Mutating a minibinder against a bacterial sigma-70 domain protein

The starting design is an 88-residue minibinder that lays its second and third helices against a bacterial RNA polymerase sigma-70 domain-containing protein. All structures and binding outcomes here are computed, not measured.

Target sequence: MQSFPKPLSAKEEKECIARCRAGDLEARNCLIEKNLRLVAYIAKKYNMGDKDMDDLISIGTIGLIKGIDTFDDTKNIRLATYAARCIDKSRQRFGSIAADNYPNLV

Starting design: SIFAEFSKEFNELLAEFGKSKDEEERRKILKKMFKVFKKSVKELFKRGDDDDDDDDDDDEMIRILIKFAQILFVALDEFERAEKRRKR

Modelled complex:
């Protein structure tokens, strides 16, 4: 049972996000903690053996936190679905910096 | 604690990043900041596997990680913009 689908219902998630936006730090920490395991899961899923897993997790964590801050819960989409897109965009855009390939891109 | 050490190191690097005018130096500082962030994330996952008795420590660590992530995102976005100019 290492899957991410069990922590919160969609209704519970929406309520937790509303508390987070109102400044409830426990709700924000809870959202981040539950989705950190999602970051690790997605990093492992997309790691084809060539990349440092710590790099992928770290870049994914940056994307996750930005995603939680920008998530629009009025669009009837689960946070995990949106977060997965943010994690993947962060990986694609910034993966070379995390892998020390940044000088090659400049 | 180890997270206090990470926070101190990150804040010192952030100050250097803000004072630097040379793009190559800013790039090097950003890589160092990212390495500190990686250590912090690794420690968060390590503590989450062992025990939950120290909830206050976890809350402080997550607050530090959020601060680091927001700053790193802005810096990464700046470097992405520079790459877009090279494509044109």

On binder helix 2, F34 and F37 cover the target's S58 to I62 stretch, L44 and F45 meet target L36, and K38 and K42 form salt bridges with target D55 and D54. On helix 3, I66, A69, L72, F73 and L76 follow a hydrophobic strip that includes the target's I65, I62, F94 and I97. Binder E80 pairs with target R93, while binder D59 sits near the like-charged target E33. Mutations are always in the binder, and each mutant is compared with its parent, the best design so far.

1. K38A is predicted to diminish binding sharply. Alanine cannot make the lysine's salt bridge with target D55, and the mutant has no reliable placement on the target. This suggests that the starting design leans heavily on that lysine.

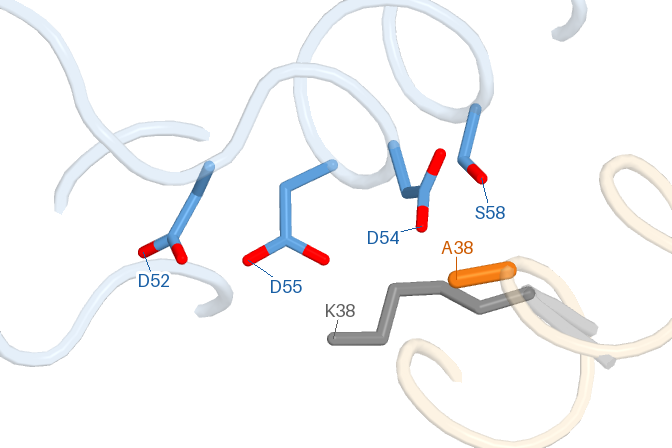
K38A near target D52, D54, D55 and S58, with the old side chain gray, the new one orange and target residues blue. Throughout, dashed lines are the polar contacts of just the one model drawn; a bond that most other predictions lack is treated as absent in the text.

2. For K39R/I62L/L76R/E80M, predicted affinity is much lower, and the binding mode is uncertain. L76R puts a charge where leucine lay against target F94 and I97, and E80M removes the partner of target R93. Either could be costly, but neither is isolated here.

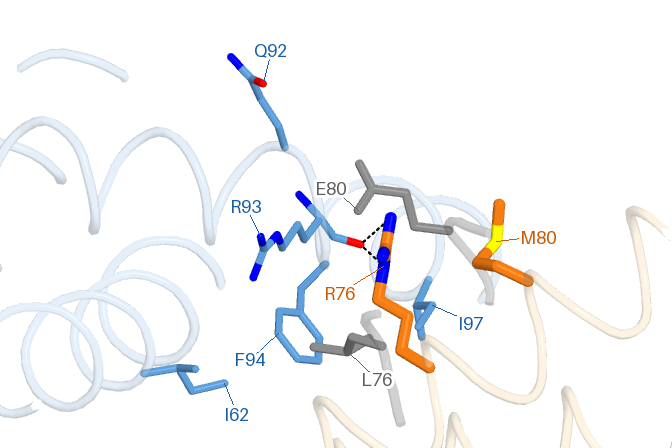
L76R and E80M with target I62, R93, F94 and I97.

3. F34R is expected to enhance affinity greatly. The phenylalanine rested on target S58, I59 and A98. Arginine instead pairs with target D55, hydrogen-bonds to the backbone of G95 and I97, and touches A99. Its several hydrogen-bond donors appear well suited to an acid lying beside backbone carbonyls. Binder L30 and K31 also gain contact with target A98, although binder K38 loses its D55 bridge. This mutant becomes the parent.

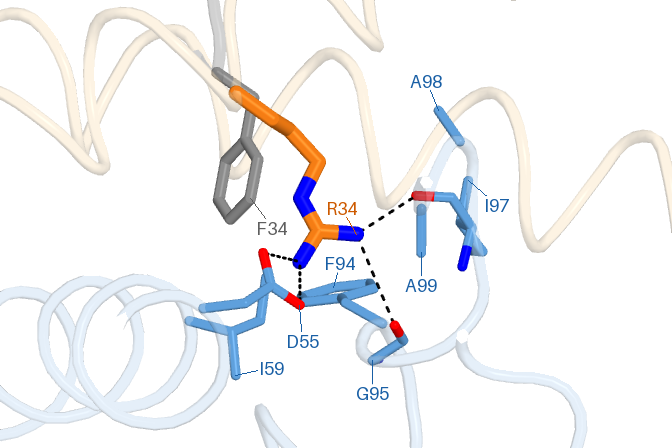
F34R among target D55, I59, G95, I97 and A99.

4. K38A/Q70E/E80M/E83K is expected to reduce affinity. Binder E70 gains a salt bridge with target R28, but K38A and E80M remove those with target D52 and R93. The binder shifts, and its R34 loses the hydrogen bond to target G95. The losses seem to outweigh the gain.

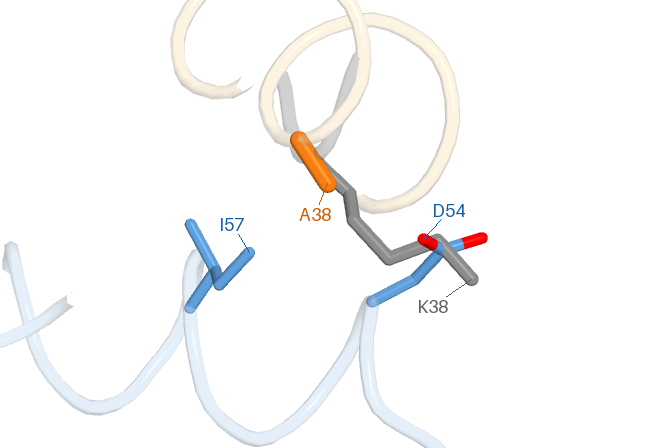
K38A beside target D54 and I57, with the old binder overlaid on the new pose.

5. L30V leaves predicted affinity essentially unchanged. Valine touches target A98 as leucine does, so the shorter hydrophobic side chain seems sufficient. The parent keeps L30.

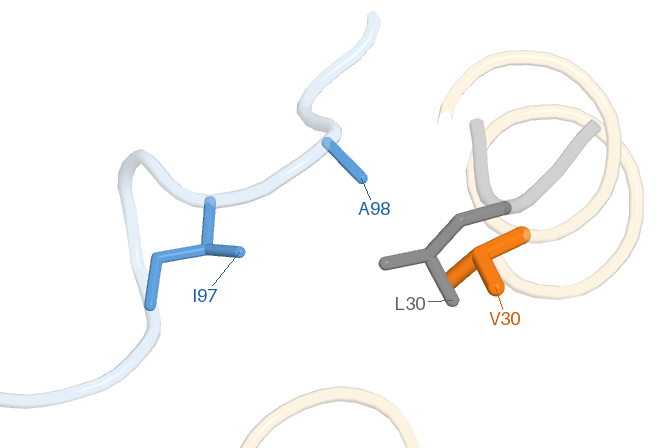
L30V next to target I97 and A98.

6. Predicted affinity is far lower with K31R/L44G/D49E/D77N, and no dependable complex emerges. Glycine removes the side chain that met target L36 and may loosen helix 2, while D77N neutralizes a partner of target R93. Their effects cannot be separated from those of the other mutations.

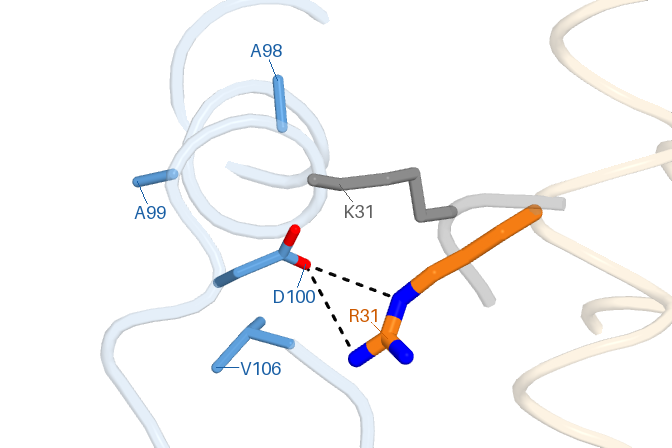
K31R with target A98, A99, D100 and V106.

7. L44I/F45I/G48A/D58E is predicted to diminish binding. Both isoleucines reach target L36, but I45 lacks the phenylalanine's contacts with target A40 and I57. Binder R34 also loses its bond to target G95. A new salt bridge from binder D49 to target R37 apparently does not compensate.

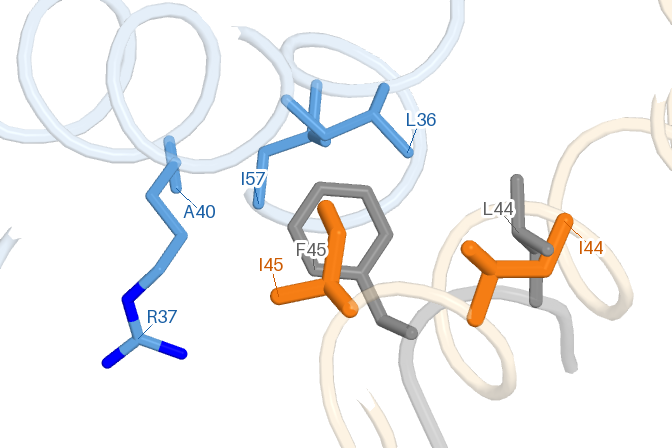
F45I and L44I with target L36, R37, A40 and I57.

8. R27F is expected to reduce affinity severely. The arginine lay against target A98, and with phenylalanine the binder cannot be placed with confidence. That modest contact does not explain so large a loss.

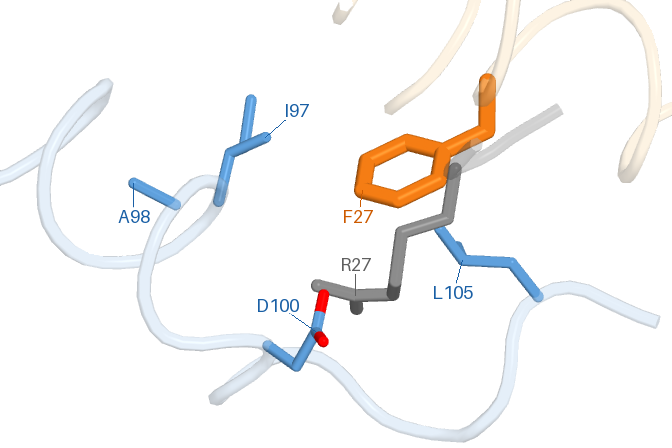
R27F near target I97, A98, D100 and L105.

9. With L30I/V41N/L44E/I62V, predicted affinity is much lower and the docking is unresolved. Binder V41 had covered target S58 and T61, and binder L44 had met target L36. Making both polar plausibly spoils this packing, though the other two mutations may contribute.

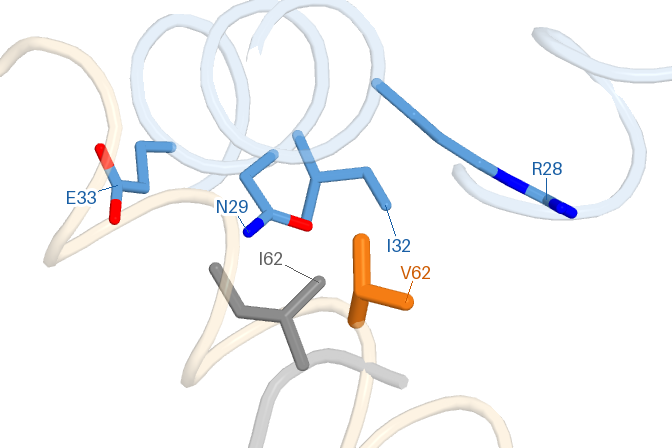
I62V near target R28, N29, I32 and E33, with the mutant overlaid on the earlier design's pose.

10. G48R/D59R/I62L/Q70E is predicted to boost binding. Where glycine made no steady contact, R48 reaches target F4 and pairs with target E33. R59 trades a hydrogen bond to target N29 for a salt bridge with E26, and L62 keeps contact with target N29. E70 exchanges a hydrogen bond to target D69 for a bridge to target R28, despite staying near D69's negative charge. Better charge matching is a likely reason, but no single mutation can take the credit. All four pass into the new parent.

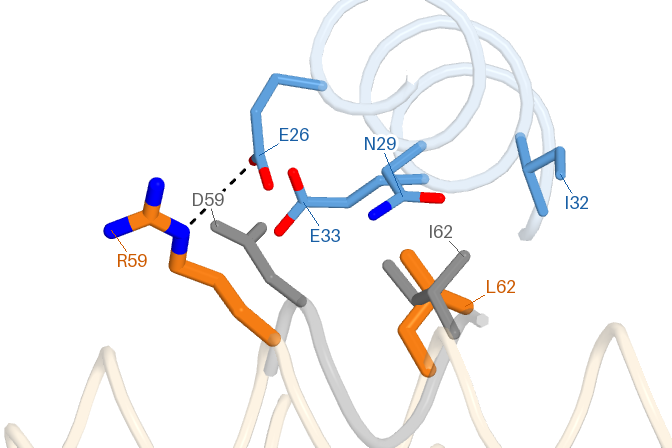
I62L and D59R with target E26, N29, I32 and E33.

11. Predicted affinity is lower for L72I. Both side chains touch target I62, but binder R34 loses a hydrogen bond to the backbone of target F94. Branching closer to the helix backbone may subtly alter how the binder sits.

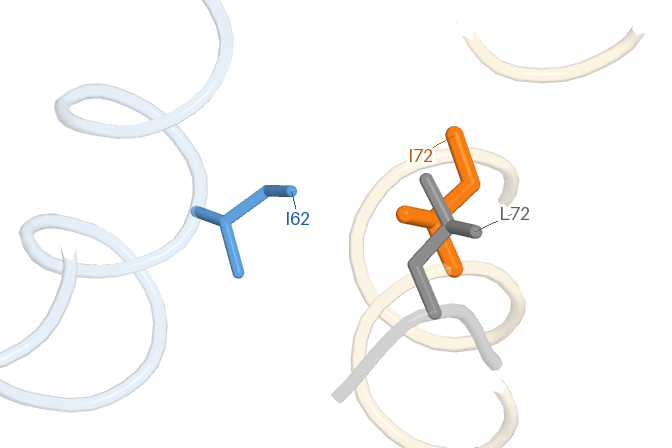
L72I beside target I62.

12. L76Q is predicted to diminish binding greatly. Glutamine keeps contact with target F94 but not I97, and binder A69 and L72 both come away from target I62. A polar amide seems a poor fit for this hydrophobic patch.

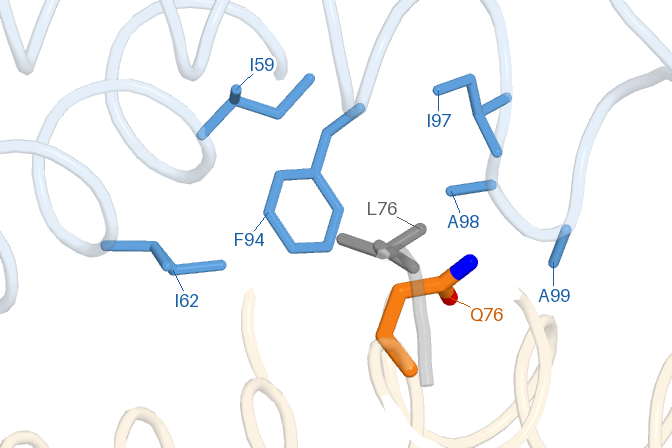
L76Q among target I59, I62, F94 and I97.

13. K31R, this time alone, is expected to reduce affinity. Arginine still touches target A98 and D100 but lacks lysine's salt bridge with D100, and binder A69 leaves target I62. The charge is the same, so side-chain geometry probably matters.

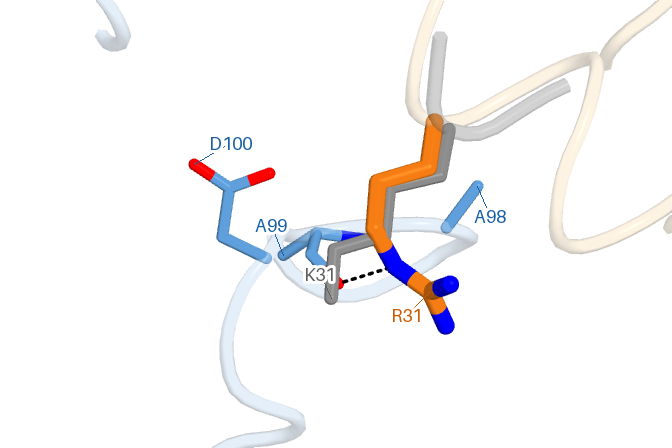
K31R with target A98, A99 and D100.

14. For R27E/F45V/L76M/E80D, predicted affinity is lower. E27 and V45 make no lasting contact, giving up target A98 and the target's F4, L36 and I57, respectively. M76 loses target I97, and the shorter D80 only grazes target R93. Every mutated site loses contact, so the cost may be shared.

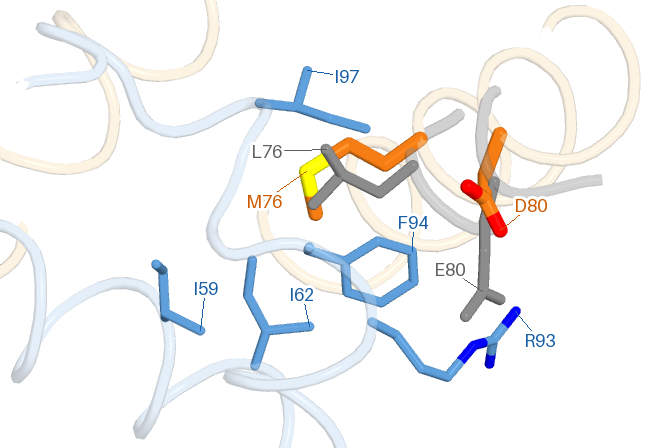
L76M and E80D with target I59, I62, R93, F94 and I97.

15. R34L/K38R/F45N/L72E is expected to reduce affinity drastically, leaving no trustworthy bound arrangement. Leucine cannot reproduce the polar bonds of binder R34, N45 removes an aromatic ring, and E72 puts an acid where leucine met target I62. Any of these could contribute.

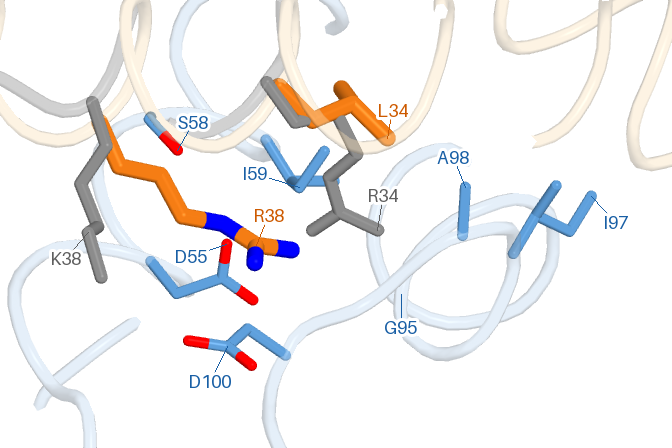
R34L and K38R near target D55, S58, G95 and I97, with the mutant overlaid on the earlier design's pose.

16. Predicted affinity is far lower for R34K/K42Y/R48K/R63Q. K34 and K48 preserve the salt bridges with target D55 and E33, but K34 lacks the backbone bonds to target F94, G95 and I97. Y42 and Q63 forfeit bridges to target D54 and E26. The contacts suggest that binder R34 offers more than charge, though its share of the loss is unknown.

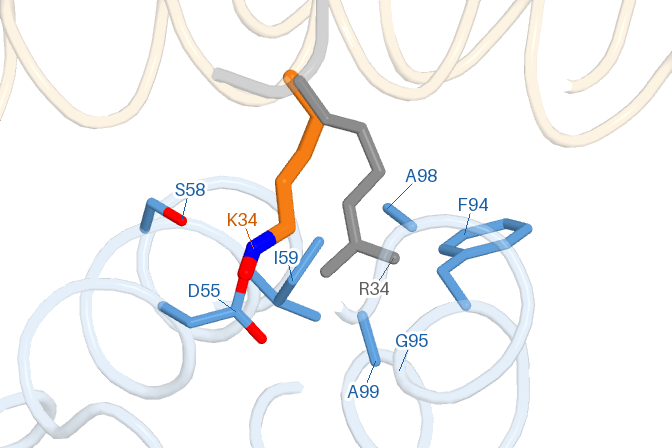
R34K among target D55, I59, F94, G95 and A98.

17. F45W is predicted to diminish binding steeply. Tryptophan keeps target I57 but loses F4 and L36, and the binder shifts, separating its E80 from target I97. The larger ring is probably too bulky for this site.

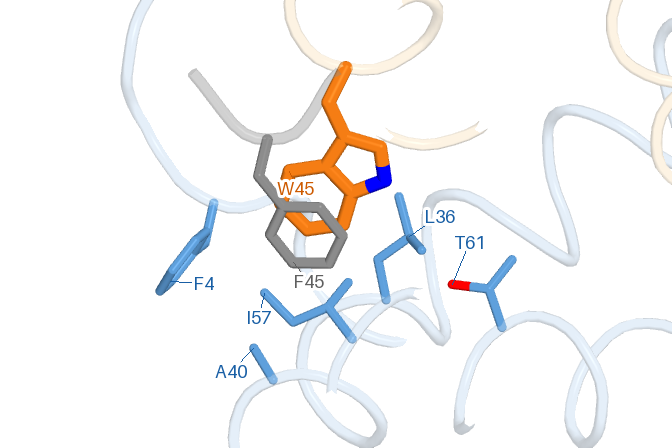
F45W with target F4, L36, A40, I57 and T61.

18. R48E makes little difference to predicted affinity, and the parent stays. The salt bridge with target E33 gives way to neighboring like charges, and binder F45 loses target F4. Tolerance of this reversal suggests that the E33 bridge contributes little and may not explain the gain in mutant 10.

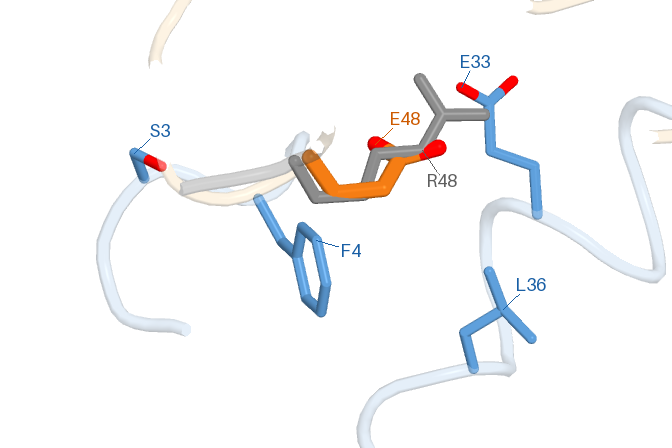
R48E near target S3, F4, E33 and L36.

The best design overall is mutant 10, carrying F34R/G48R/D59R/I62L/Q70E. Its predicted affinity is far higher than that of the starting design, and its interface is modelled with confidence.

Final design: SIFAEFSKEFNELLAEFGKSKDEEERRKILKKMRKVFKKSVKELFKRRDDDDDDDDDDREMLRILIKFAEILFVALDEFERAEKRRKR

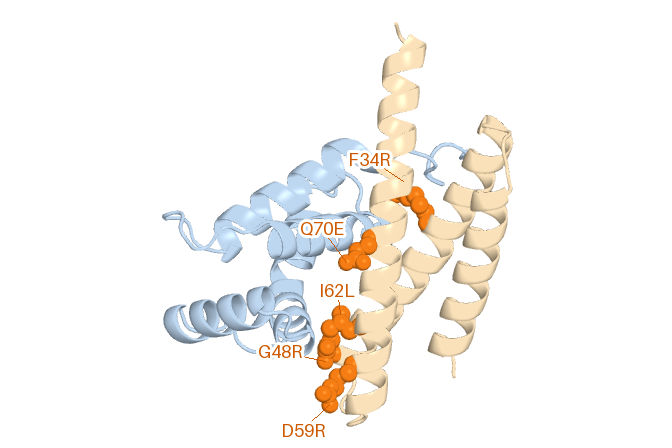
The whole final complex, with the target pale blue, the binder pale orange and side chains that differ from the start as orange spheres.

The predictions favor arginine at binder position 34, where it links target D55 to the backbone of F94, G95 and I97. Around it they favor lysines at 31 and 38, facing target D100 and D52. The hydrophobic contacts appear sensitive to shape and polarity: the preferred residues are phenylalanine at 45 against target L36 and I57, leucine at 72 against target I62, and leucine at 76 against target F94 and I97. Arginine at 27 is also favored over phenylalanine, for unclear reasons.

With support only from combined mutations, the predictions lean toward positive side chains at binder 42, 59 and 63, facing target D54 and E26, and acids at 77 and 80, facing target R93. Binder position 30 accepts valine, and 48 accepts either charge. The changes to avoid are truncating K38, enlarging or probably shrinking F45, swapping L72 for isoleucine, and putting polar groups into the binder's hydrophobic face, especially at 76.